# Reading a nanobody interface on a blue copper domain

The target is a blue (type 1) copper domain-containing protein from Nitrososphaerota; the sequence may cover just one domain.

Target sequence: MEEAPMEEAPMEEAPMEPETVEVSIPKGTSTPGCEANEKCFIPSTVTTSVGSTVIWTNDDSAAHTVTSGTAVNGPDGVFDSSILMSGKTFEHTFDEAGSYDYFCVVHPWMTGKVIVV

Its site consists mostly of loops, with exposed hydrophobic side chains among polar ones. The binder is a 124-residue nanobody.

Starting binder: QVQLVESGGGLVQPGGSLRLSCAASGFTVSDYDMGWFRQDPGKEREFVAALLPIGGYTAYADSVKGRFTISRDNAKNTLYLQMNNPKPEDTAVYYCARIENVDFLGDPDEYNYWGQGTQVTVSS

A model of the two together, with the target as the first chain:
Amino acid sequence: MEEAPMEEAPMEEAPMEPETVEVSIPKGTSTPGCEANEKCFIPSTVTTSVGSTVIWTNDDSAAHTVTSGTAVNGPDGVFDSSILMSGKTFEHTFDEAGSYDYFCVVHPWMTGKVIVV
Amino acid sequence: QVQLVESGGGLVQPGGSLRLSCAASGFTVSDYDMGWFRQDPGKEREFVAALLPIGGYTAYADSVKGRFTISRDNAKNTLYLQMNNPKPEDTAVYYCARIENVDFLGDPDEYNYWGQGTQVTVSS
């Protein structure tokens, strides 16, 4: 009798609906310090579903980038806002599951991550 | 001594194209953030485009994005602005400048080195 014994399966994992998630680059991030508390991008880590779109807004007065990759290894080519001026937005739709590190090329201490499940 | 000399301005028809050049001396263009500004008659200078040394990162004013392209030729130590599909509102004196602080790309008061300007007139 195969009465679906998967009730304790992780129902809390929001598995399916594509969503739109907003990330802020807050004021003051062009000066080192925000990385100590992972507040250079807020939220610093986004977990979302395949098909979702993340929208970054530069709420700082300085220019920044949202560039996939790491400061150590450089851009990896998955997404790149180029220079994102104050008040501007950049968005990317994640069509594949995975873990996507990103950083600001101008201010390499600024890092974030998108986890797509 | 740092010098920037713009050229290539002139009269252009709407929908045509024009390429501006900025010859630099006294420094290596590829080592600095570089930009273009323009000044309408009777107005303050406004940001047009910027190009960073690393990775070819660029910024464009919304009014020119998709139509203008900033680039450089390192062998000639020259910055370019390719103006495609110009409109009458693009009529201005165009200046190239060396960006001293990338954090404030759009603020002409943060720039110490400017060219003399080149006039672009888009016929209406």

Numbering runs sequentially along each chain. Initially, the binder's CDR2 loop lies against target T65, D80, S82, I83, M85 and V105, while CDR3 reaches target A62, A63, I83, M85, V106 and H107.

Every structure and every gain, loss or tie here is computed rather than measured. Each design mutates the reference, the best binder so far, and is compared with it.

## Design 1: I54→L + Y57→W + G106→N

What follows from two CDR2 mutations and one in CDR3?

Prediction: The design is far less likely to bind, by the model, and cannot be placed reliably. Binder Y57 normally touches target T65, S82, I83 and V105 and hydrogen-bonds to D80, while binder I54 and G106 make little or no contact. Bulkier tryptophan lacks tyrosine's hydroxyl, a plausible problem, but no mutation is isolated.

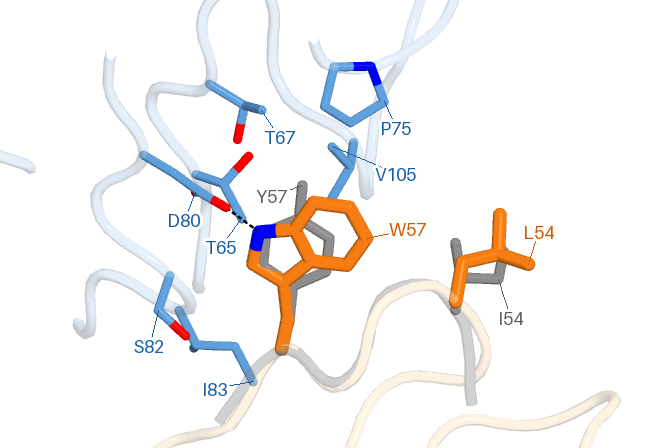
Binder Y57→W and I54→L near target T65, D80 and I83, with old side chains gray, new ones orange and target residues blue. Dashes in these pictures mark polar contacts in a single prediction; the discussion ignores those that don't recur across predictions.

## Design 2: L52→V

How does a shorter hydrophobic side chain fare in CDR2?

Prediction: It ranks better and becomes the reference. Valine touches target I83 as leucine does, and binder T58 loses its backbone hydrogen bond with I83. These contacts do not explain the gain.

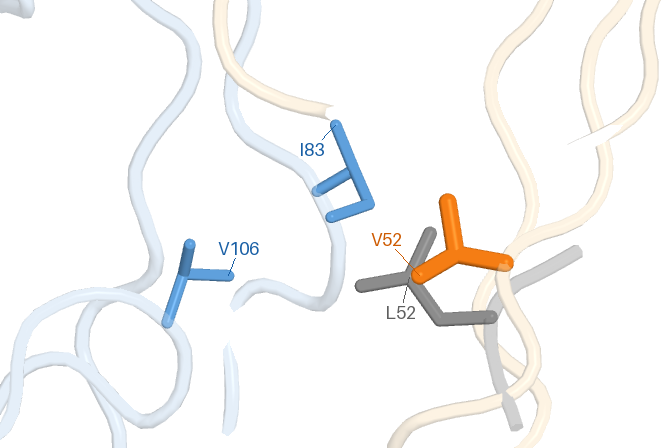
Binder L52→V beside target I83 and V106.

## Design 3: D103→E

What happens when this CDR3 acid grows by one carbon?

Prediction: The mutation is expected to hurt greatly, leaving the binding position uncertain. Binder D103 rests against target A62 and hydrogen-bonds to H107 and, backbone to backbone, to A63. Glutamate keeps the charge, so precise reach probably matters.

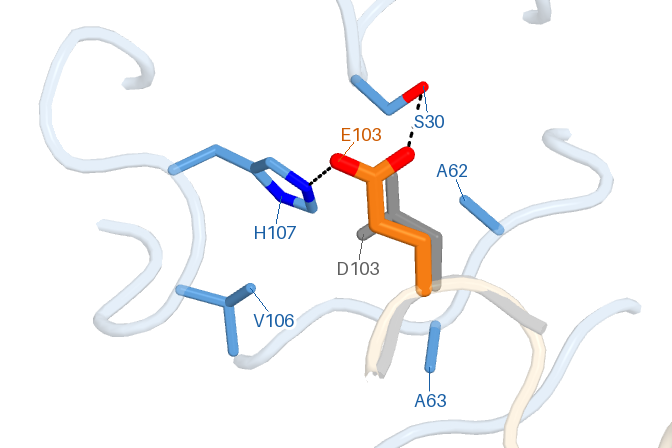
Binder D103→E near target A62, A63 and H107.

## Design 4: G55→F + Y111→F

What comes of placing phenylalanine in both CDR2 and CDR3?

Prediction: The pair is strongly favored by the calculation, and both mutations enter the reference. Binder G55 has no lasting contact, whereas F55 lies against target G74, P75 and F103, a surface suited to a nonpolar ring. Binder residue 111 makes no stable contact either way, suggesting that F55 matters more, though this design cannot separate them.

Elsewhere, binder F47 gains target I83 and binder Y60 forms a backbone hydrogen bond to target S82. Binder V52 and Y57 leave I83, and Y57 also leaves S82.

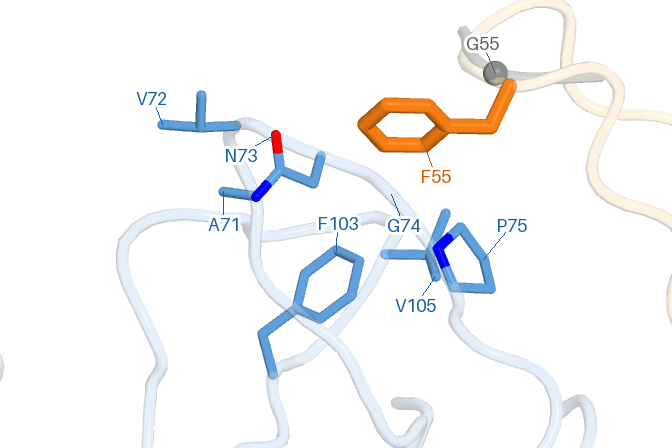
Binder G55→F by target G74, P75 and F103, with the old binder overlaid on the new pose.

## Design 5: G106→K

How is lysine received in place of this CDR3 glycine?

Prediction: It ranks far worse. Binder G106 grazes target M85, but lysine finds no lasting partner, and binder D103 loses its backbone bond with target A63. Glycine's flexibility may let the loop seat itself.

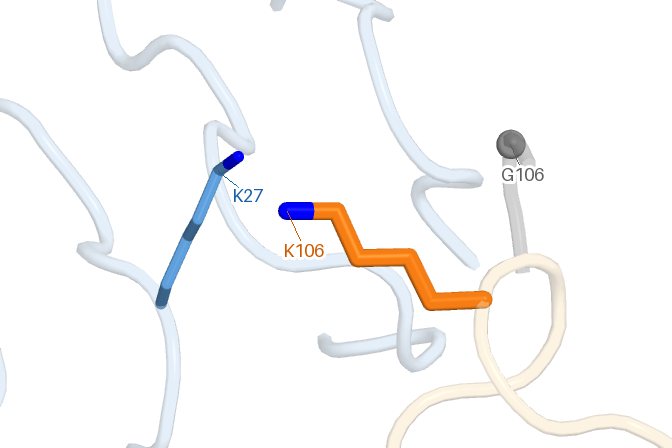
Binder G106→K with target K27, the old binder overlaid on the new pose.

## Design 6: D103→Y + L105→Y

What do two tyrosines do in CDR3?

Prediction: The model finds binding much less likely, and the binder shifts. Binder Y103 meets target T31 instead of A62, A63 and H107. Binder Y105 only brushes target A63, giving up leucine's contacts with I83 and M85, and binder V102 leaves target V106. Either ring could be too bulky.

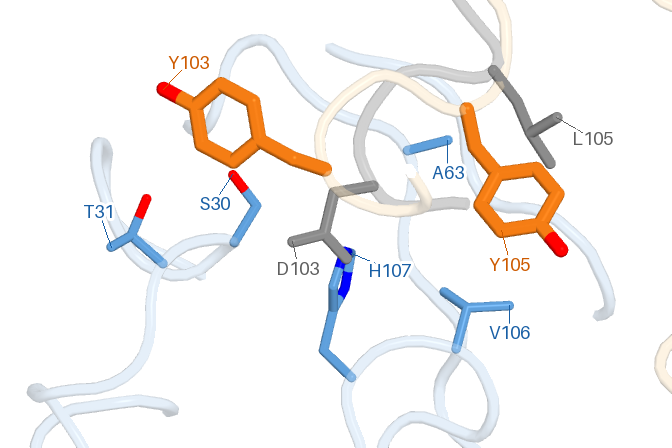
Binder D103→Y and L105→Y near target T31, A63 and H107, with the old binder overlaid on the new pose.

## Design 7: D103→I

How does a branched hydrophobic residue compare with aspartate?

Prediction: It is heavily disfavored by the calculation. Isoleucine's side chain cannot hydrogen-bond to target H107 and lies against S30 in a shifted pose. Binder V102 and L105 lose their hydrophobic partners, despite new contacts from binder V52 to target V105 and binder A59 to target S82. Aspartate appears to hold CDR3 in register.

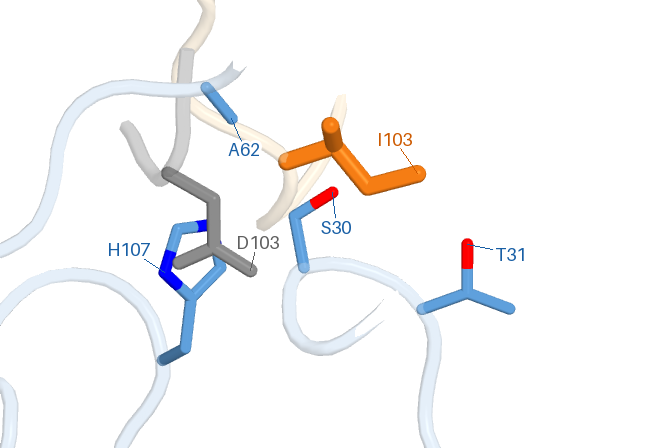
Binder D103→I near target S30, A62 and H107, with the old binder overlaid on the new pose.

## Design 8: Y57→D + G106→F

What if CDR2 gives up a ring and CDR3 gains one?

Prediction: This is expected to hurt badly, and no dependable arrangement emerges. Aspartate would put negative charge near target D80, Y57's hydrogen-bond partner, while phenylalanine could crowd the binder loop near target M85. Either might be responsible.

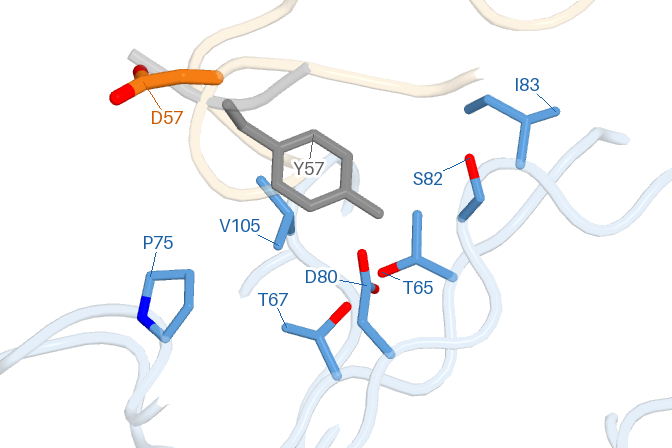
Binder Y57→D near target T65, D80 and V105, with the variant overlaid on the earlier pose.

## Design 9: A59→T + L105→M

How do these modest changes in CDR2 and CDR3 fare?

Prediction: The design ranks worse. Binder residue 59 trades target I83 for S82, and binder residue 105 trades target I83 and M85 for S86. Binder Y60 also loses its bond to S82. Exchanging hydrophobic partners for serines may be the cost, though the mutations are not separated.

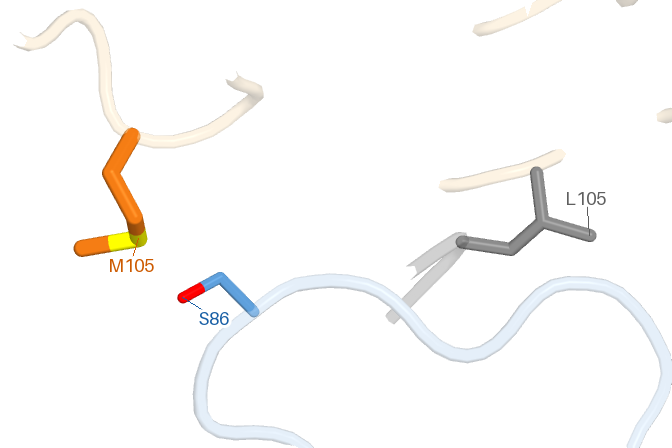
Binder L105→M beside target S86, with the old binder overlaid on the new pose.

## Design 10: F55→L

What is the effect of an aliphatic side chain here in CDR2?

Prediction: Leucine makes binding far less likely, by the model. It touches target V105 and V106 instead of G74, P75 and F103. Hydrophobicity alone seems insufficient; a ring's breadth may matter.

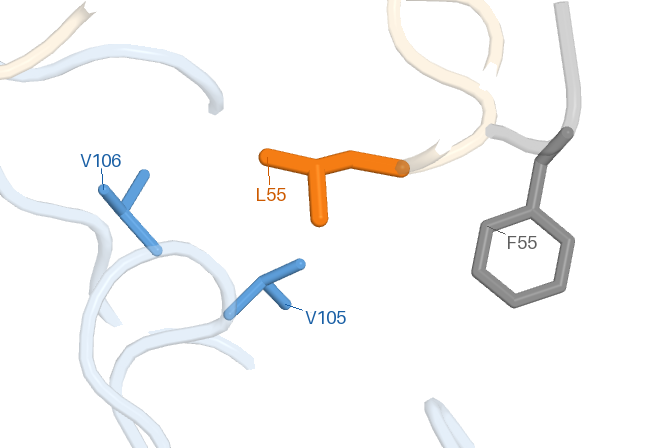
Binder F55→L beside target V105 and V106, with the old binder overlaid on the new pose.

## Design 11: F55→Y + Y57→L + V102→E

What results from changing these three contact residues together?

Prediction: The calculation strongly disfavors the combination and cannot settle on a placement. Tyrosine adds a hydroxyl at binder 55, leucine removes the group that bonds to target D80, and glutamate brings charge where binder V102 meets nonpolar target V106. Their separate effects are unknown.

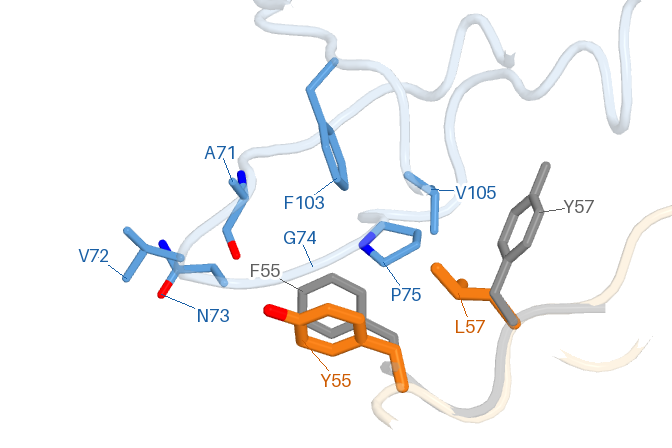
Binder Y57→L and F55→Y near target P75, F103 and V105, with the variant overlaid on the earlier pose.

## Design 12: V52→L + T58→S + A59→G

What happens when CDR2 regains its leucine and two other residues shrink?

Prediction: The design ranks better, and all three mutations pass into the reference. Binder 52 and 58 previously lack stable contacts; now L52 skims target V105 and V106, and S58 skims target S82. Binder G59 lightly touches target S82 and I83, replacing alanine's firmer I83 contact.

Framework residue K65 of the binder gains contact with target S82, perhaps because smaller residues allow a closer approach. No mutation earns individual credit, and the return of L52 suggests that the preference there may depend on its neighbors.

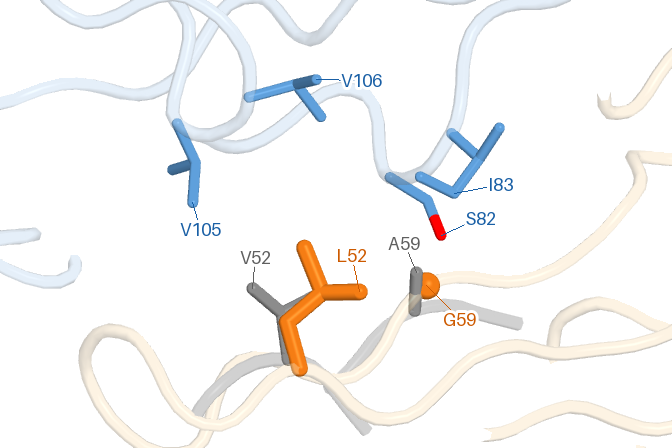
Binder A59→G and V52→L near target S82, I83, V105 and V106.

## Design 13: F55→G

What does restoring the original glycine do?

Prediction: It is expected to hurt severely, with no trustworthy pose remaining. Binder F55 by now covers target A71 as well as G74, P75 and F103. Because binder F111 stays, this isolates the ring at 55 and supports its role in design 4.

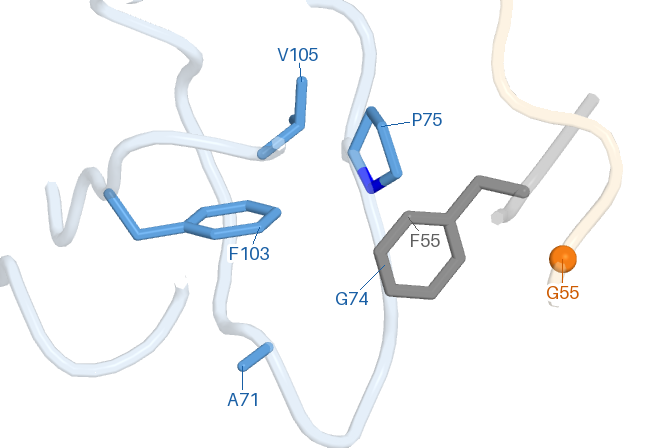
Binder F55→G near target A71, G74, P75 and F103.

## Design 14: I54→V + F55→Y

How do two conservative CDR2 mutations fare together?

Prediction: The design ranks about level, so the reference stands. Binder V54 loses isoleucine's faint contacts with target V105 and P108, while binder Y55 moves from phenylalanine's patch to target V105 and V106. Leucine reaches those same valines in design 10 and fares poorly, so ring shape may matter, although the surrounding sequence also differs.

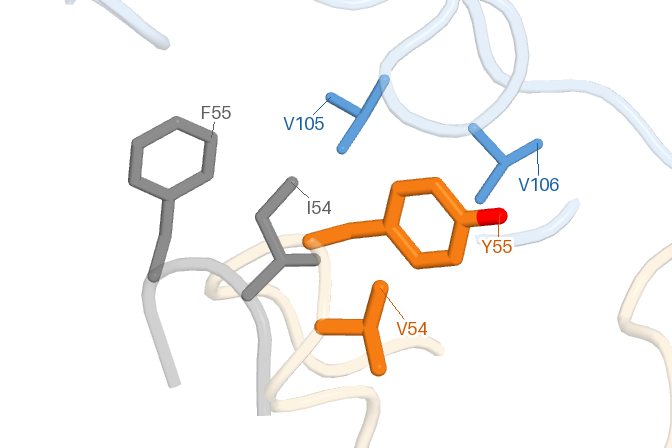
Binder F55→Y and I54→V beside target V105 and V106, with the old binder overlaid on the new pose.

## Design 15: Y57→K + L105→F + G106→Q

What comes of a CDR2 lysine with two larger CDR3 residues?

Prediction: The model rates binding far less likely and gives no reliable placement. Lysine could in principle pair with target D80, but lacks the ring that meets target T65 and V105. The other mutations add bulk near target M85, so the cause is unresolved.

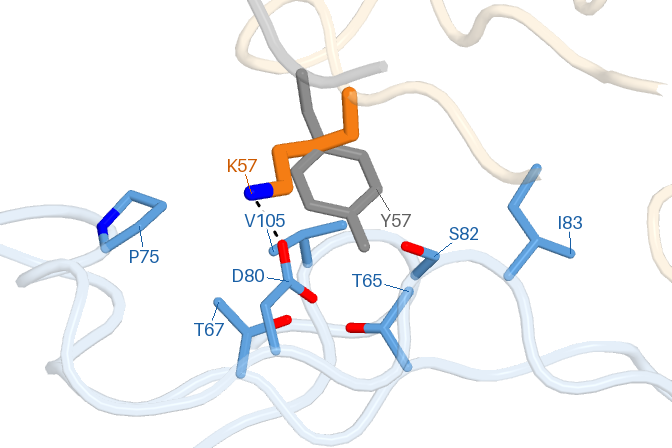
Binder Y57→K near target T65, D80 and V105.

## Design 16: F55→W + Y57→T

What if one CDR2 aromatic grows while the other becomes threonine?

Prediction: The pair ranks far worse. Binder W55 keeps target A71, G74 and P75 but loses F103. Binder T57 retains only target V105, losing T65 and the D80 bond. The binder's framework also loses contacts, F47 with target I83, and Y60 and K65 with target S82. Threonine is probably too short, but tryptophan may contribute.

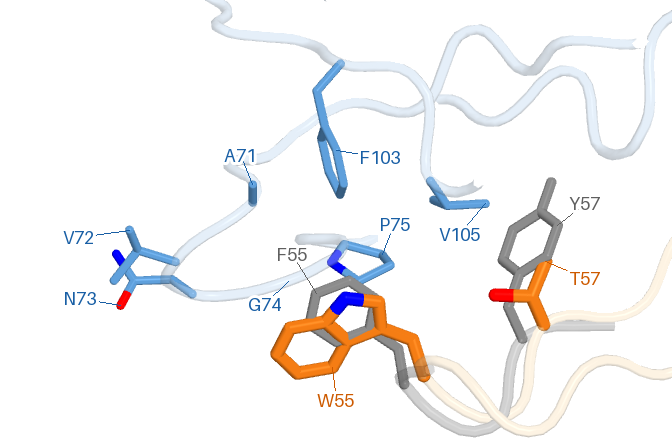
Binder F55→W and Y57→T near target G74, P75, F103 and V105.

## What this target wants

Design 12 is the best overall, ranking far above the start with a confidently predicted interface. Its net mutations are G55→F + T58→S + A59→G + Y111→F.

Final binder: QVQLVESGGGLVQPGGSLRLSCAASGFTVSDYDMGWFRQDPGKEREFVAALLPIFGYSGYADSVKGRFTISRDNAKNTLYLQMNNPKPEDTAVYYCARIENVDFLGDPDEFNYWGQGTQVTVSS

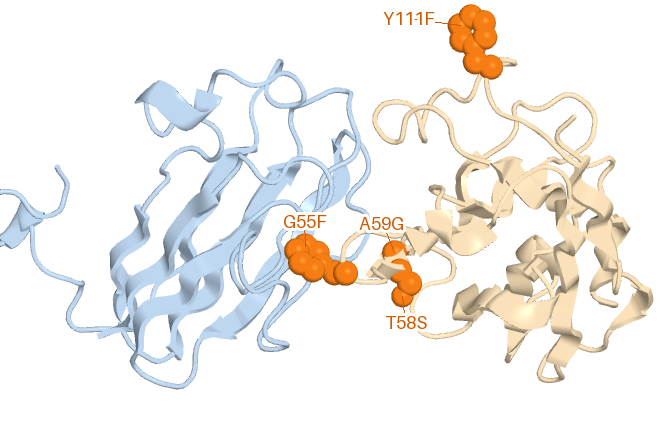
The final complex, with the target pale blue, the binder pale orange and side chains that differ from the start as orange spheres.

In CDR2, the predictions favor an aromatic at binder 55, with phenylalanine covering target A71, G74, P75 and F103; tyrosine is tolerated alongside I54→V. They also favor keeping binder Y57 against target T65 and V105, hydrogen-bonded to D80, although its replacements all come with other mutations.

In CDR3, they favor the short acid D103 beside target A62 and H107, hydrophobic V102 and L105 against target V106 and M85 respectively, and glycine at binder 106.

The binder's framework completes the modelled interface: F47 meets target I83 and M85, Y60 makes a backbone hydrogen bond to S82, and K65 touches S82 and bonds to the backbone of S81. Small residues at binder 58 and 59 may assist.

The calculations argue against removing either CDR2 ring at 55 or 57, lengthening D103 or making it hydrophobic, and enlarging G106.